How does a protein grip a mostly helical surface where small alanines and a few larger hydrophobic groups lie among charged side chains? It has to cover the nonpolar parts without stranding a charge away from water. This is the problem posed by a site on a putative 3-mercaptopyruvate sulfurtransferase from Actinomycetes.

The target sequence is: MLDAAAAAEVARRGILLDARATERFEGRTEPIDAVAGHIPGARNAPLDEFTGADGRLLDKERLHAYFASKGVFDSAEVGAYCGSGITAARMALALRQIGVTPAVYVGSWSEWITDPDRPVATGAE

The starting binder, a 116-residue nanobody, is: EVQLVESGGGQVETGGSLRLSCQASGSKLEEYVMAWFRQRPGKEREFVATIKDEGGRTTYGSSVKGRFTISRDNAKSTVYLQMNSLKPEDTAVYYCYAFRGPLGSWGQGTQVTVSS

Folding the sequences together gives this model.
Amino acid sequence: MLDAAAAAEVARRGILLDARATERFEGRTEPIDAVAGHIPGARNAPLDEFTGADGRLLDKERLHAYFASKGVFDSAEVGAYCGSGITAARMALALRQIGVTPAVYVGSWSEWITDPDRPVATGAE
Amino acid sequence: EVQLVESGGGQVETGGSLRLSCQASGSKLEEYVMAWFRQRPGKEREFVATIKDEGGRTTYGSSVKGRFTISRDNAKSTVYLQMNSLKPEDTAVYYCYAFRGPLGSWGQGTQVTVSS
């Protein structure tokens, strides 16, 4: 489990995944939290890209290709966060299917933005 | 949706090279992340390589890194797998896979046989 400082370290040294919807990640809309955007260095892996229309996780092969495309196998340090922690648990289960155990920042975006000194990124990167 | 047809498989001696092609139709290739998988005899299908839809980031399975190169030509709707320094354990059916979020399509596969 990661706190905010540890999540920032994973974003710098490893792979930090943000499971929120792309428009929230990019900062185009934010219907839930006071601040739009994402943790600098995070990569967007929204829940609906690795789950089917029925809400079930994709099969192992498809999860492997998907998370490989996000760079997950490029580092031993993989972290996950979302808006308030629940969706990050779904991502952690998906990563475990392909042999990756991420560290979860449970506080997630809602906690990150409580400190105005923490940086915020917008856009695709 | 997107249809994928692999070609370029065949027989080759150990140490040799082959280039596989995967032709996409029915949708524009740039909308997809492209990947290669392979299924060795008696084994589960395994990841080989992927290349992002921006045409930049590539990732390789550990057993092929340094020997195989994935590339794409969006204008020709084609993705390639250049396979060098081939070994008998590379003998497999090679599958092209295209995905966009949860949606994905497989090709029919092309056989590669590497003789000792």

Every structure and outcome here is computed, with no measurement behind it. Numbering is sequential along each chain and follows no antibody scheme. Each round edits the parent sequence, meaning the best design so far.

What would you expect from A35D+R57K+Y97M+G101D? Expect much weaker binding. In the parent sequence, Tyr97 of the CDR3 loop rests on target Arg62 and Ala65, while binder Ala35 and Gly101 graze target Ala65 and Glu49, respectively. Binder Arg57 lies near target Arg43, and lysine keeps that like charge. The variant has no reliable pose, but losing a ring and placing acids beside a methyl group and another acid are plausible costs.

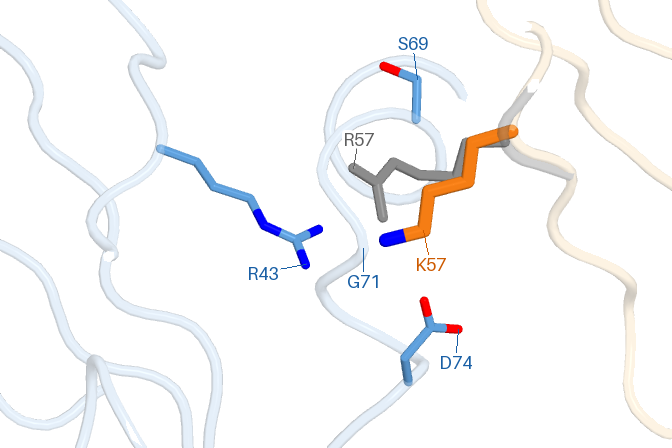
R57K is overlaid on the parent's pose, with the old side chain gray, the new one orange, and target Arg43, Ser69, Gly71 and Asp74 blue. The close-ups each come from a single predicted structure, whose polar contacts are dashed; the text counts only contacts that most of the models share.

Would T59E+F99G+P102G+G104S help or hurt? It is predicted to hurt badly, leaving no dependable binding mode. Thr59 in CDR2 normally hydrogen-bonds to the backbone of target Ala68. In CDR3, Phe99 covers target Ala65 and Tyr66, and Pro102 meets target Glu49 and Leu58. Two new glycines probably strip away packing and loosen the loop.

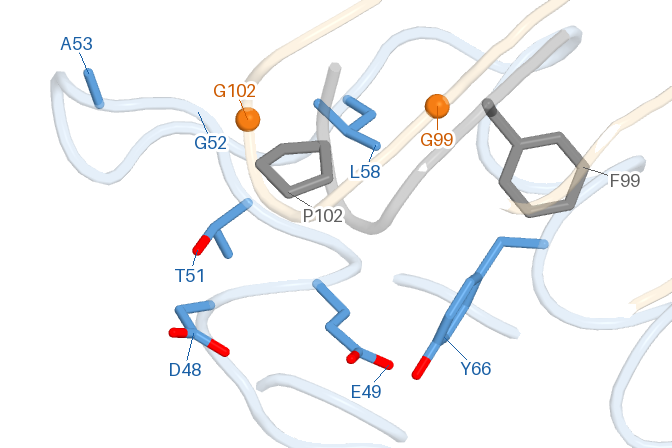
P102G and F99G appear with target Glu49, Leu58 and Tyr66.

Which binds more tightly, T50K+K52R+G101R+G104H or the parent sequence? The parent, by a wide predicted margin. Binder Thr50 sits against target Ala68, and binder Lys52 is already near target Lys70. The variant cannot be placed with confidence, perhaps because it brings bulk and positive charge to an alanine patch flanked by basic residues.

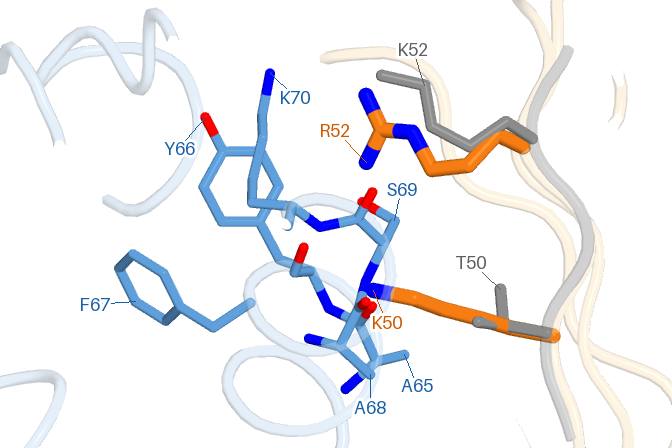
T50K and K52R are overlaid on the parent's pose beside target Ala68, Ser69 and Lys70.

Is it correct to say that V33N+A35E outperforms the parent sequence? No, it is predicted to do far worse, with no clear pose. Val33 and Ala35 in CDR1 only brush target Ser69 and Ala65. A glutamate facing that alanine may lose water without gaining a partner, as may the earlier aspartate.

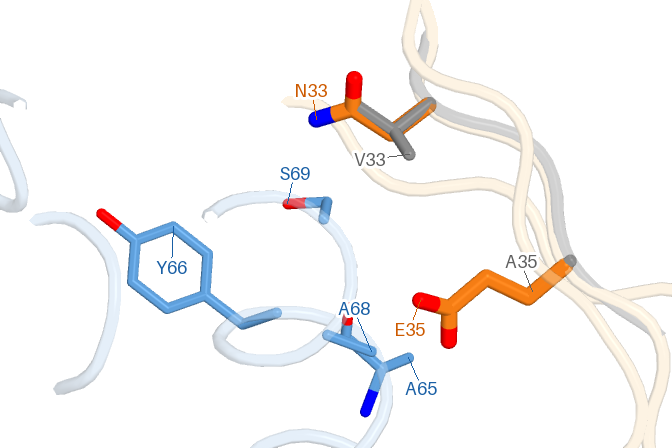
A35E and V33N are overlaid on the parent's pose near target Ala65 and Ser69.

If I introduce F99Y+G101D, does binding go down? Yes, predicted binding drops sharply, and the pose becomes uncertain. Tyrosine adds a hydroxyl where binder Phe99 meets target Ala65 and Tyr66, and aspartate brings negative charge toward target Glu49. Either could be responsible.

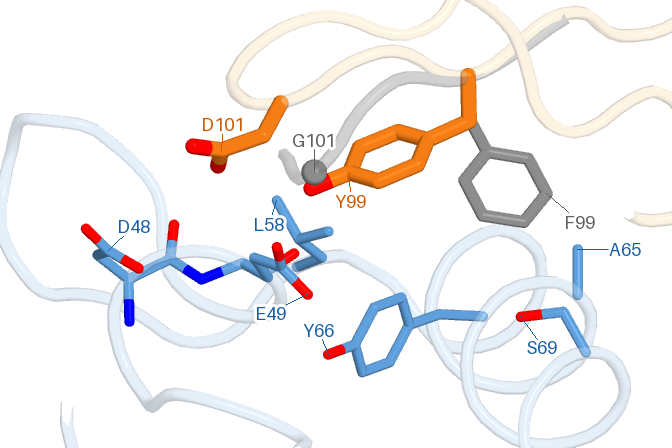
F99Y and G101D are overlaid on the parent's pose with target Glu49, Ala65 and Tyr66.

Briefly, what does M34A+P102A do to binding? It improves it in the prediction. Binder Ala102 keeps proline's contacts with target Glu49 and Leu58 and adds a backbone-to-backbone hydrogen bond with Glu49. Alanine has the amide hydrogen that proline lacks, which may explain the gain. Binder Val33 and Thr59 also settle against target Ser69 and Phe73, respectively. Position 34 in CDR1 makes no lasting contact, though it could act indirectly. Both edits join the parent sequence.

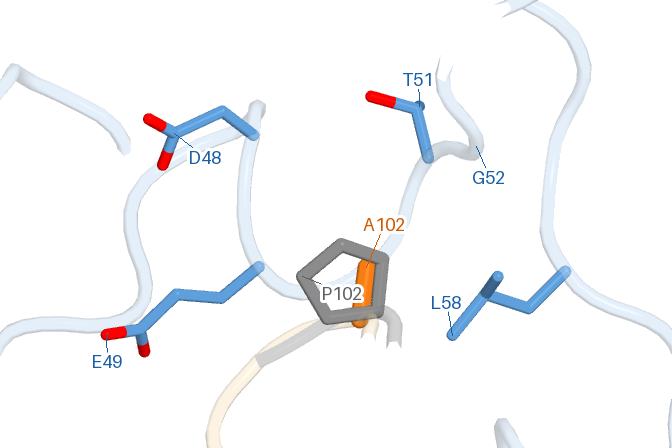
P102A appears with target Asp48, Glu49 and Leu58.

What would you expect from R57I+F99L+A102W+G104S? Expect far weaker binding, with no trustworthy pose. Isoleucine cannot keep the salt bridge that binder Arg57 now makes with target Asp74. Leucine removes the binder's Phe99 ring, and tryptophan may be too large for the place its Ala102 occupies.

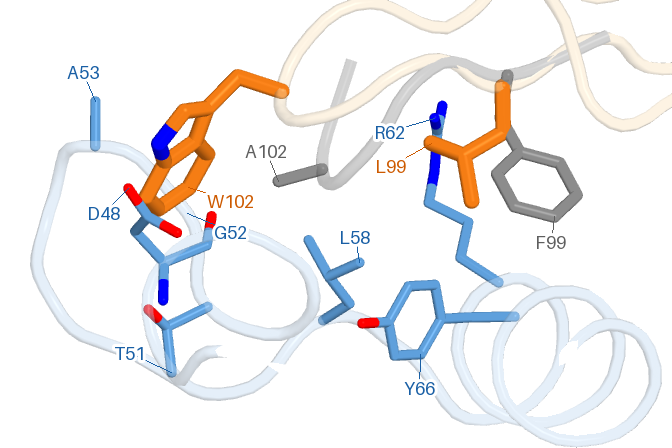
A102W and F99L are overlaid on the parent's pose near target Asp48, Leu58 and Tyr66.

Would T59K+Y97F+F99G+G104E help or hurt? It hurts predicted binding severely. In the parent, binder Thr59 touches target Ala68 and Phe73, and binder Tyr97 hydrogen-bonds to target Arg62. No convincing pose emerges, but removing both hydroxyls along with the Phe99 ring probably undoes several supports at once.

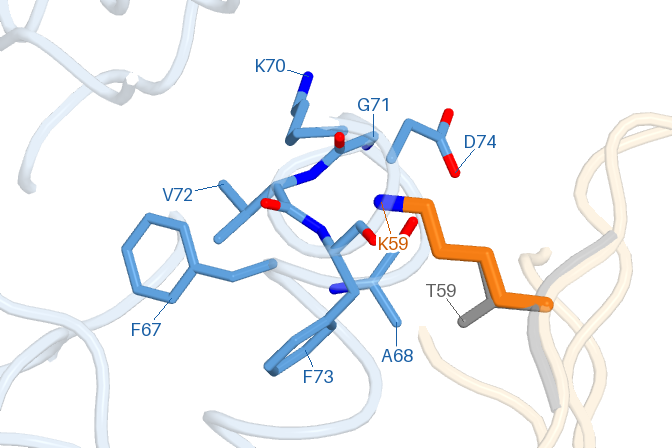
T59K is overlaid on the parent's pose beside target Ala68, Phe73 and Asp74.

Which binds more tightly, F99Q+G101R or the parent sequence? The prediction strongly favors the parent. An arginine at binder position 101 might seem suited to nearby target Glu49, but no reliable pose supports that pairing. Polar glutamine is also likely a poor substitute for a ring over target Ala65 and Tyr66.

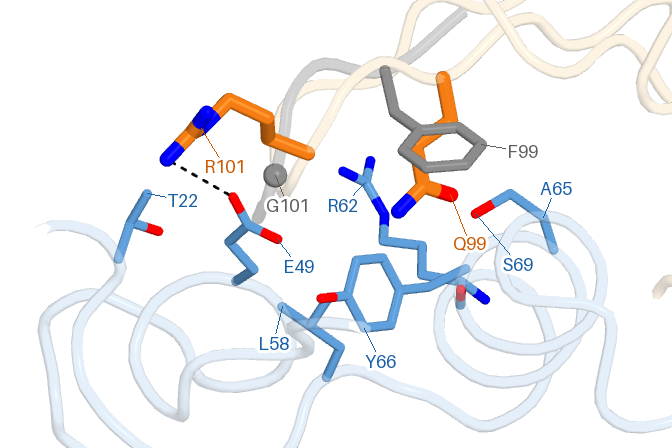
F99Q and G101R appear with target Glu49, Ala65 and Tyr66.

Is it correct that T59S+F99L outperforms the parent sequence? No, its computed binding is far poorer and its placement uncertain. Serine keeps a hydroxyl and leucine stays hydrophobic, so shape seems to matter: threonine's methyl near target Ala68 and Phe73, the flat ring against target Ala65 and Tyr66, or both.

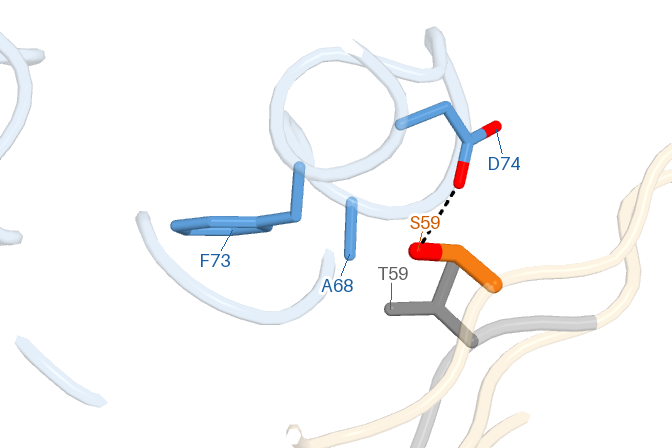
T59S appears with target Ala68, Phe73 and Asp74.

If I introduce V33S+K52I+D53P+T58I, does binding go down? No, it is predicted to go up. In CDR2, a lysine close to target Lys70 gives way to Ile52, which lies against target Ser69, plausibly trading repulsion for packing. Binder Ser33 touches Ser69 less than valine does, while binder Phe99 now reaches it. Pro53 and Ile58 in CDR2 make no persistent contact, so their share is unexplained. All four edits enter the parent sequence.

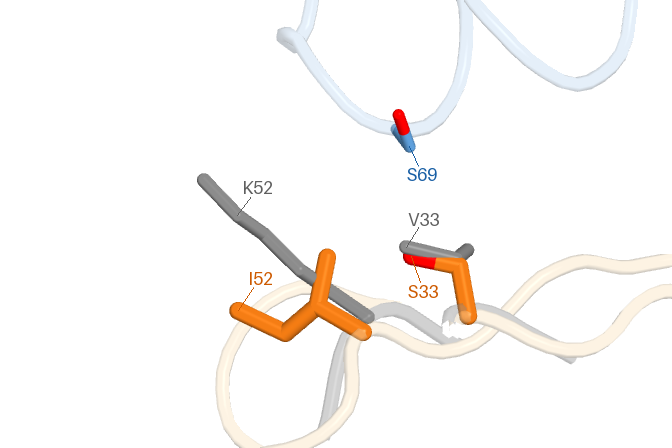
K52I and V33S appear with target Ser69.

Briefly, what does T50L+I52K+G101K+G104D do to binding? It greatly impairs it in the model, despite new contacts. Binder Leu50 extends from target Ala68 to Ala65 and Ser69, binder Lys52 hydrogen-bonds to the Ser69 backbone, and binder Asp104 replaces glycine's backbone hydrogen bond to target Arg62 with a salt bridge. However, binder Ala102 loses its bond and packing with target Glu49, and binder Phe99 leaves Ser69. These losses may outweigh the gains.

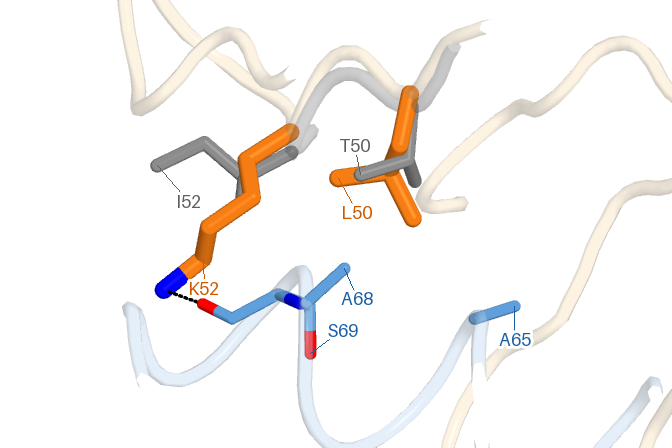
T50L and I52K appear with target Ala65, Ala68 and Ser69.

What would you expect from Y97W+F99W? Expect much weaker binding. Both tryptophans keep their predecessors' partners, yet the hydrogen bonds from binder Thr59 to target Ala68 and from binder Ala102 to target Glu49 disappear. Framework Phe47 also loses target Ala68. The larger rings may prop the surrounding surfaces apart.

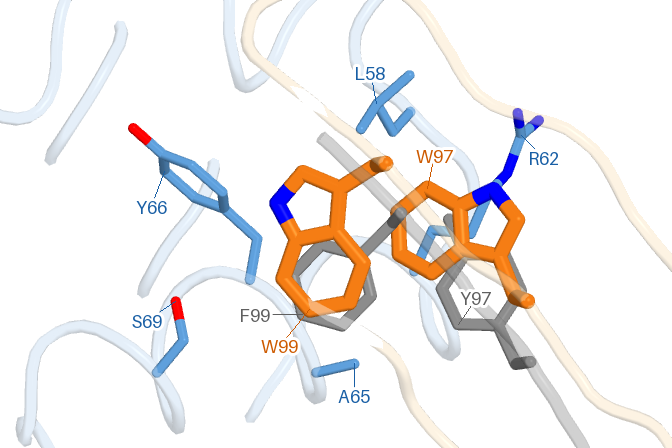
F99W and Y97W appear with target Arg62, Ala65, Tyr66 and Ser69.

Would R57T+F99I help or hurt? It is predicted to hurt greatly, with no settled pose. Although near target Arg43, binder Arg57 now hydrogen-bonds to the backbone of target Ser69 and leans on target Lys70. Threonine is probably too short for this, and branched isoleucine may not reproduce the flat face of binder Phe99.

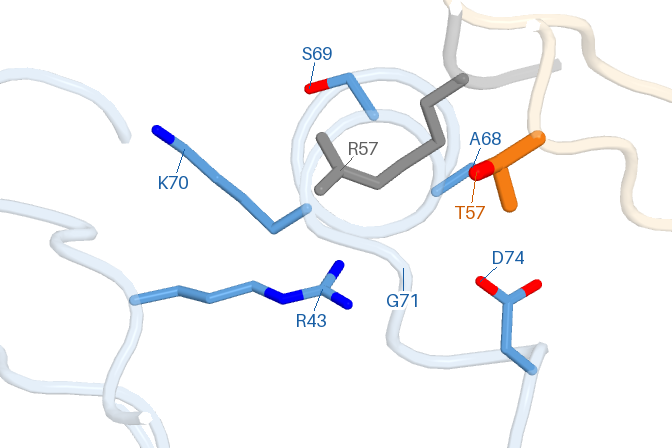
R57T appears with target Arg43, Ser69 and Lys70.

Which binds more tightly, R57F+G101V or the parent sequence? The parent is far ahead in the prediction, and the variant finds no firm placement. Phenylalanine removes the like charge near target Arg43, but its side chain cannot hydrogen-bond to target Ser69. Valine may crowd or strain CDR3 where Gly101 skims target Glu49 and Tyr66.

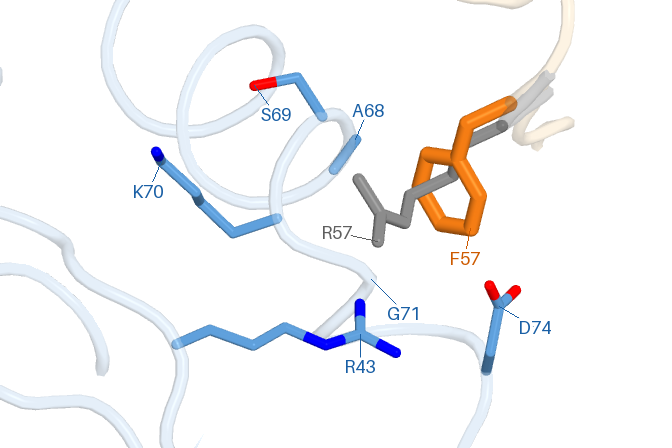
R57F appears with target Arg43, Ser69 and Lys70.

Is it correct that Y97M+F99W outperforms the parent sequence? No, modelled binding is much weaker. Binder Met97 keeps target Arg62 but loses Ala65, and binder Trp99 misses target Ser69. The salt bridge from framework Arg45 to target Glu61 goes, as does the binder's Ala102 backbone bond. A new bridge from binder Glu44 to target Lys60 apparently cannot compensate.

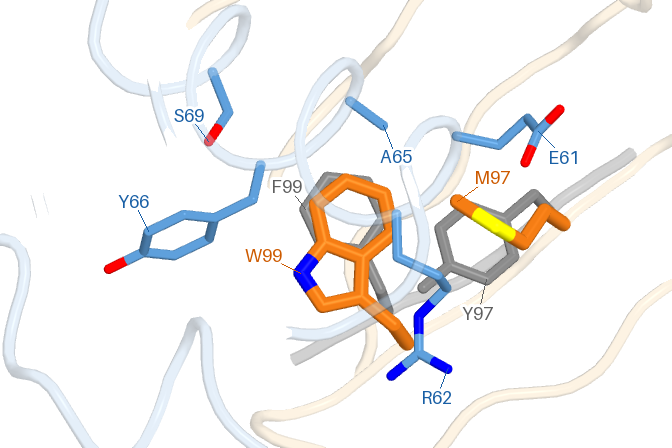
F99W and Y97M appear with target Glu61, Arg62, Ala65 and Tyr66.

If I introduce T50L+G104V, does binding go down? Yes, predicted binding falls steeply, and the binder shifts. Its Leu50 meets target Ala65 and Ser69 instead of Ala68, and its Val104 lacks glycine's backbone bond to target Arg62. The binder's Arg45 salt bridge and Phe47 contact with target Ala68 vanish too, suggesting that added bulk displaces the whole face.

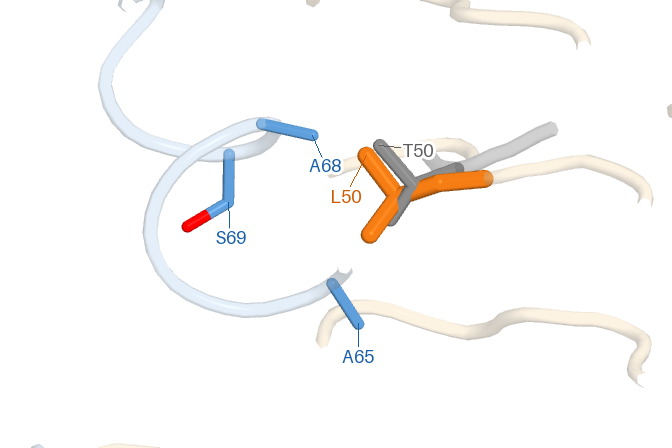
T50L appears with target Ala65, Ala68 and Ser69.

The best design carries V33S+M34A+K52I+D53P+T58I+P102A. Its interface is confidently modelled, and it is predicted to bind far better than the start.

Its sequence is: EVQLVESGGGQVETGGSLRLSCQASGSKLEEYSAAWFRQRPGKEREFVATIIPEGGRITYGSSVKGRFTISRDNAKSTVYLQMNSLKPEDTAVYYCYAFRGALGSWGQGTQVTVSS

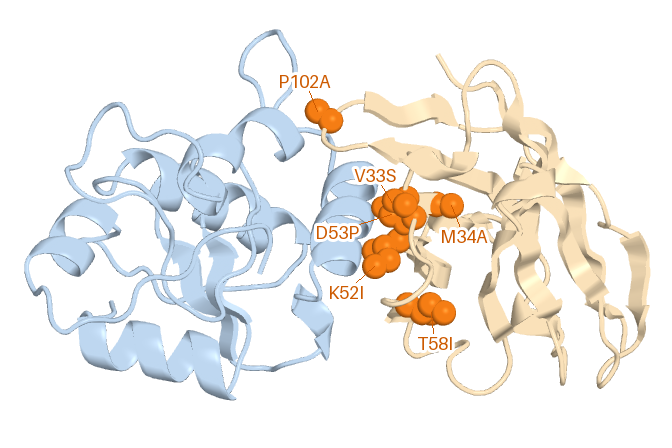
The final complex shows the target in pale blue and the binder in pale orange, with side chains that differ from the start as orange spheres.

What, then, does this target want? The predictions favor a close aromatic cover over its helix, with binder Tyr97 on target Arg62 and Ala65, and binder Phe99 on target Ala65, Tyr66 and Ser69. Framework Phe37, Trp106 and the salt-bridging Arg45 surround target Glu61, while framework Phe47 covers target His64 and Ala68.

Around this core, the predictions favor small CDR3 residues: Gly101, plus Ala102 and Gly104, whose backbones bond to target Glu49 and Arg62. In CDR2 they favor compact Thr50, uncharged Ile52, and Arg57 and Thr59 as hydrogen-bond partners for the target's backbone.

They disfavor acids at binder position 35, replacement of either ring at 97 and 99, and added bulk or charge at 50, 101 and 104. Because every round combines edits, these preferences are inferred from patterns, and no single edit is proven responsible. Overall, the predictions reward keeping the close fit and its backbone hydrogen bonds over adding larger side chains or extra salt bridges.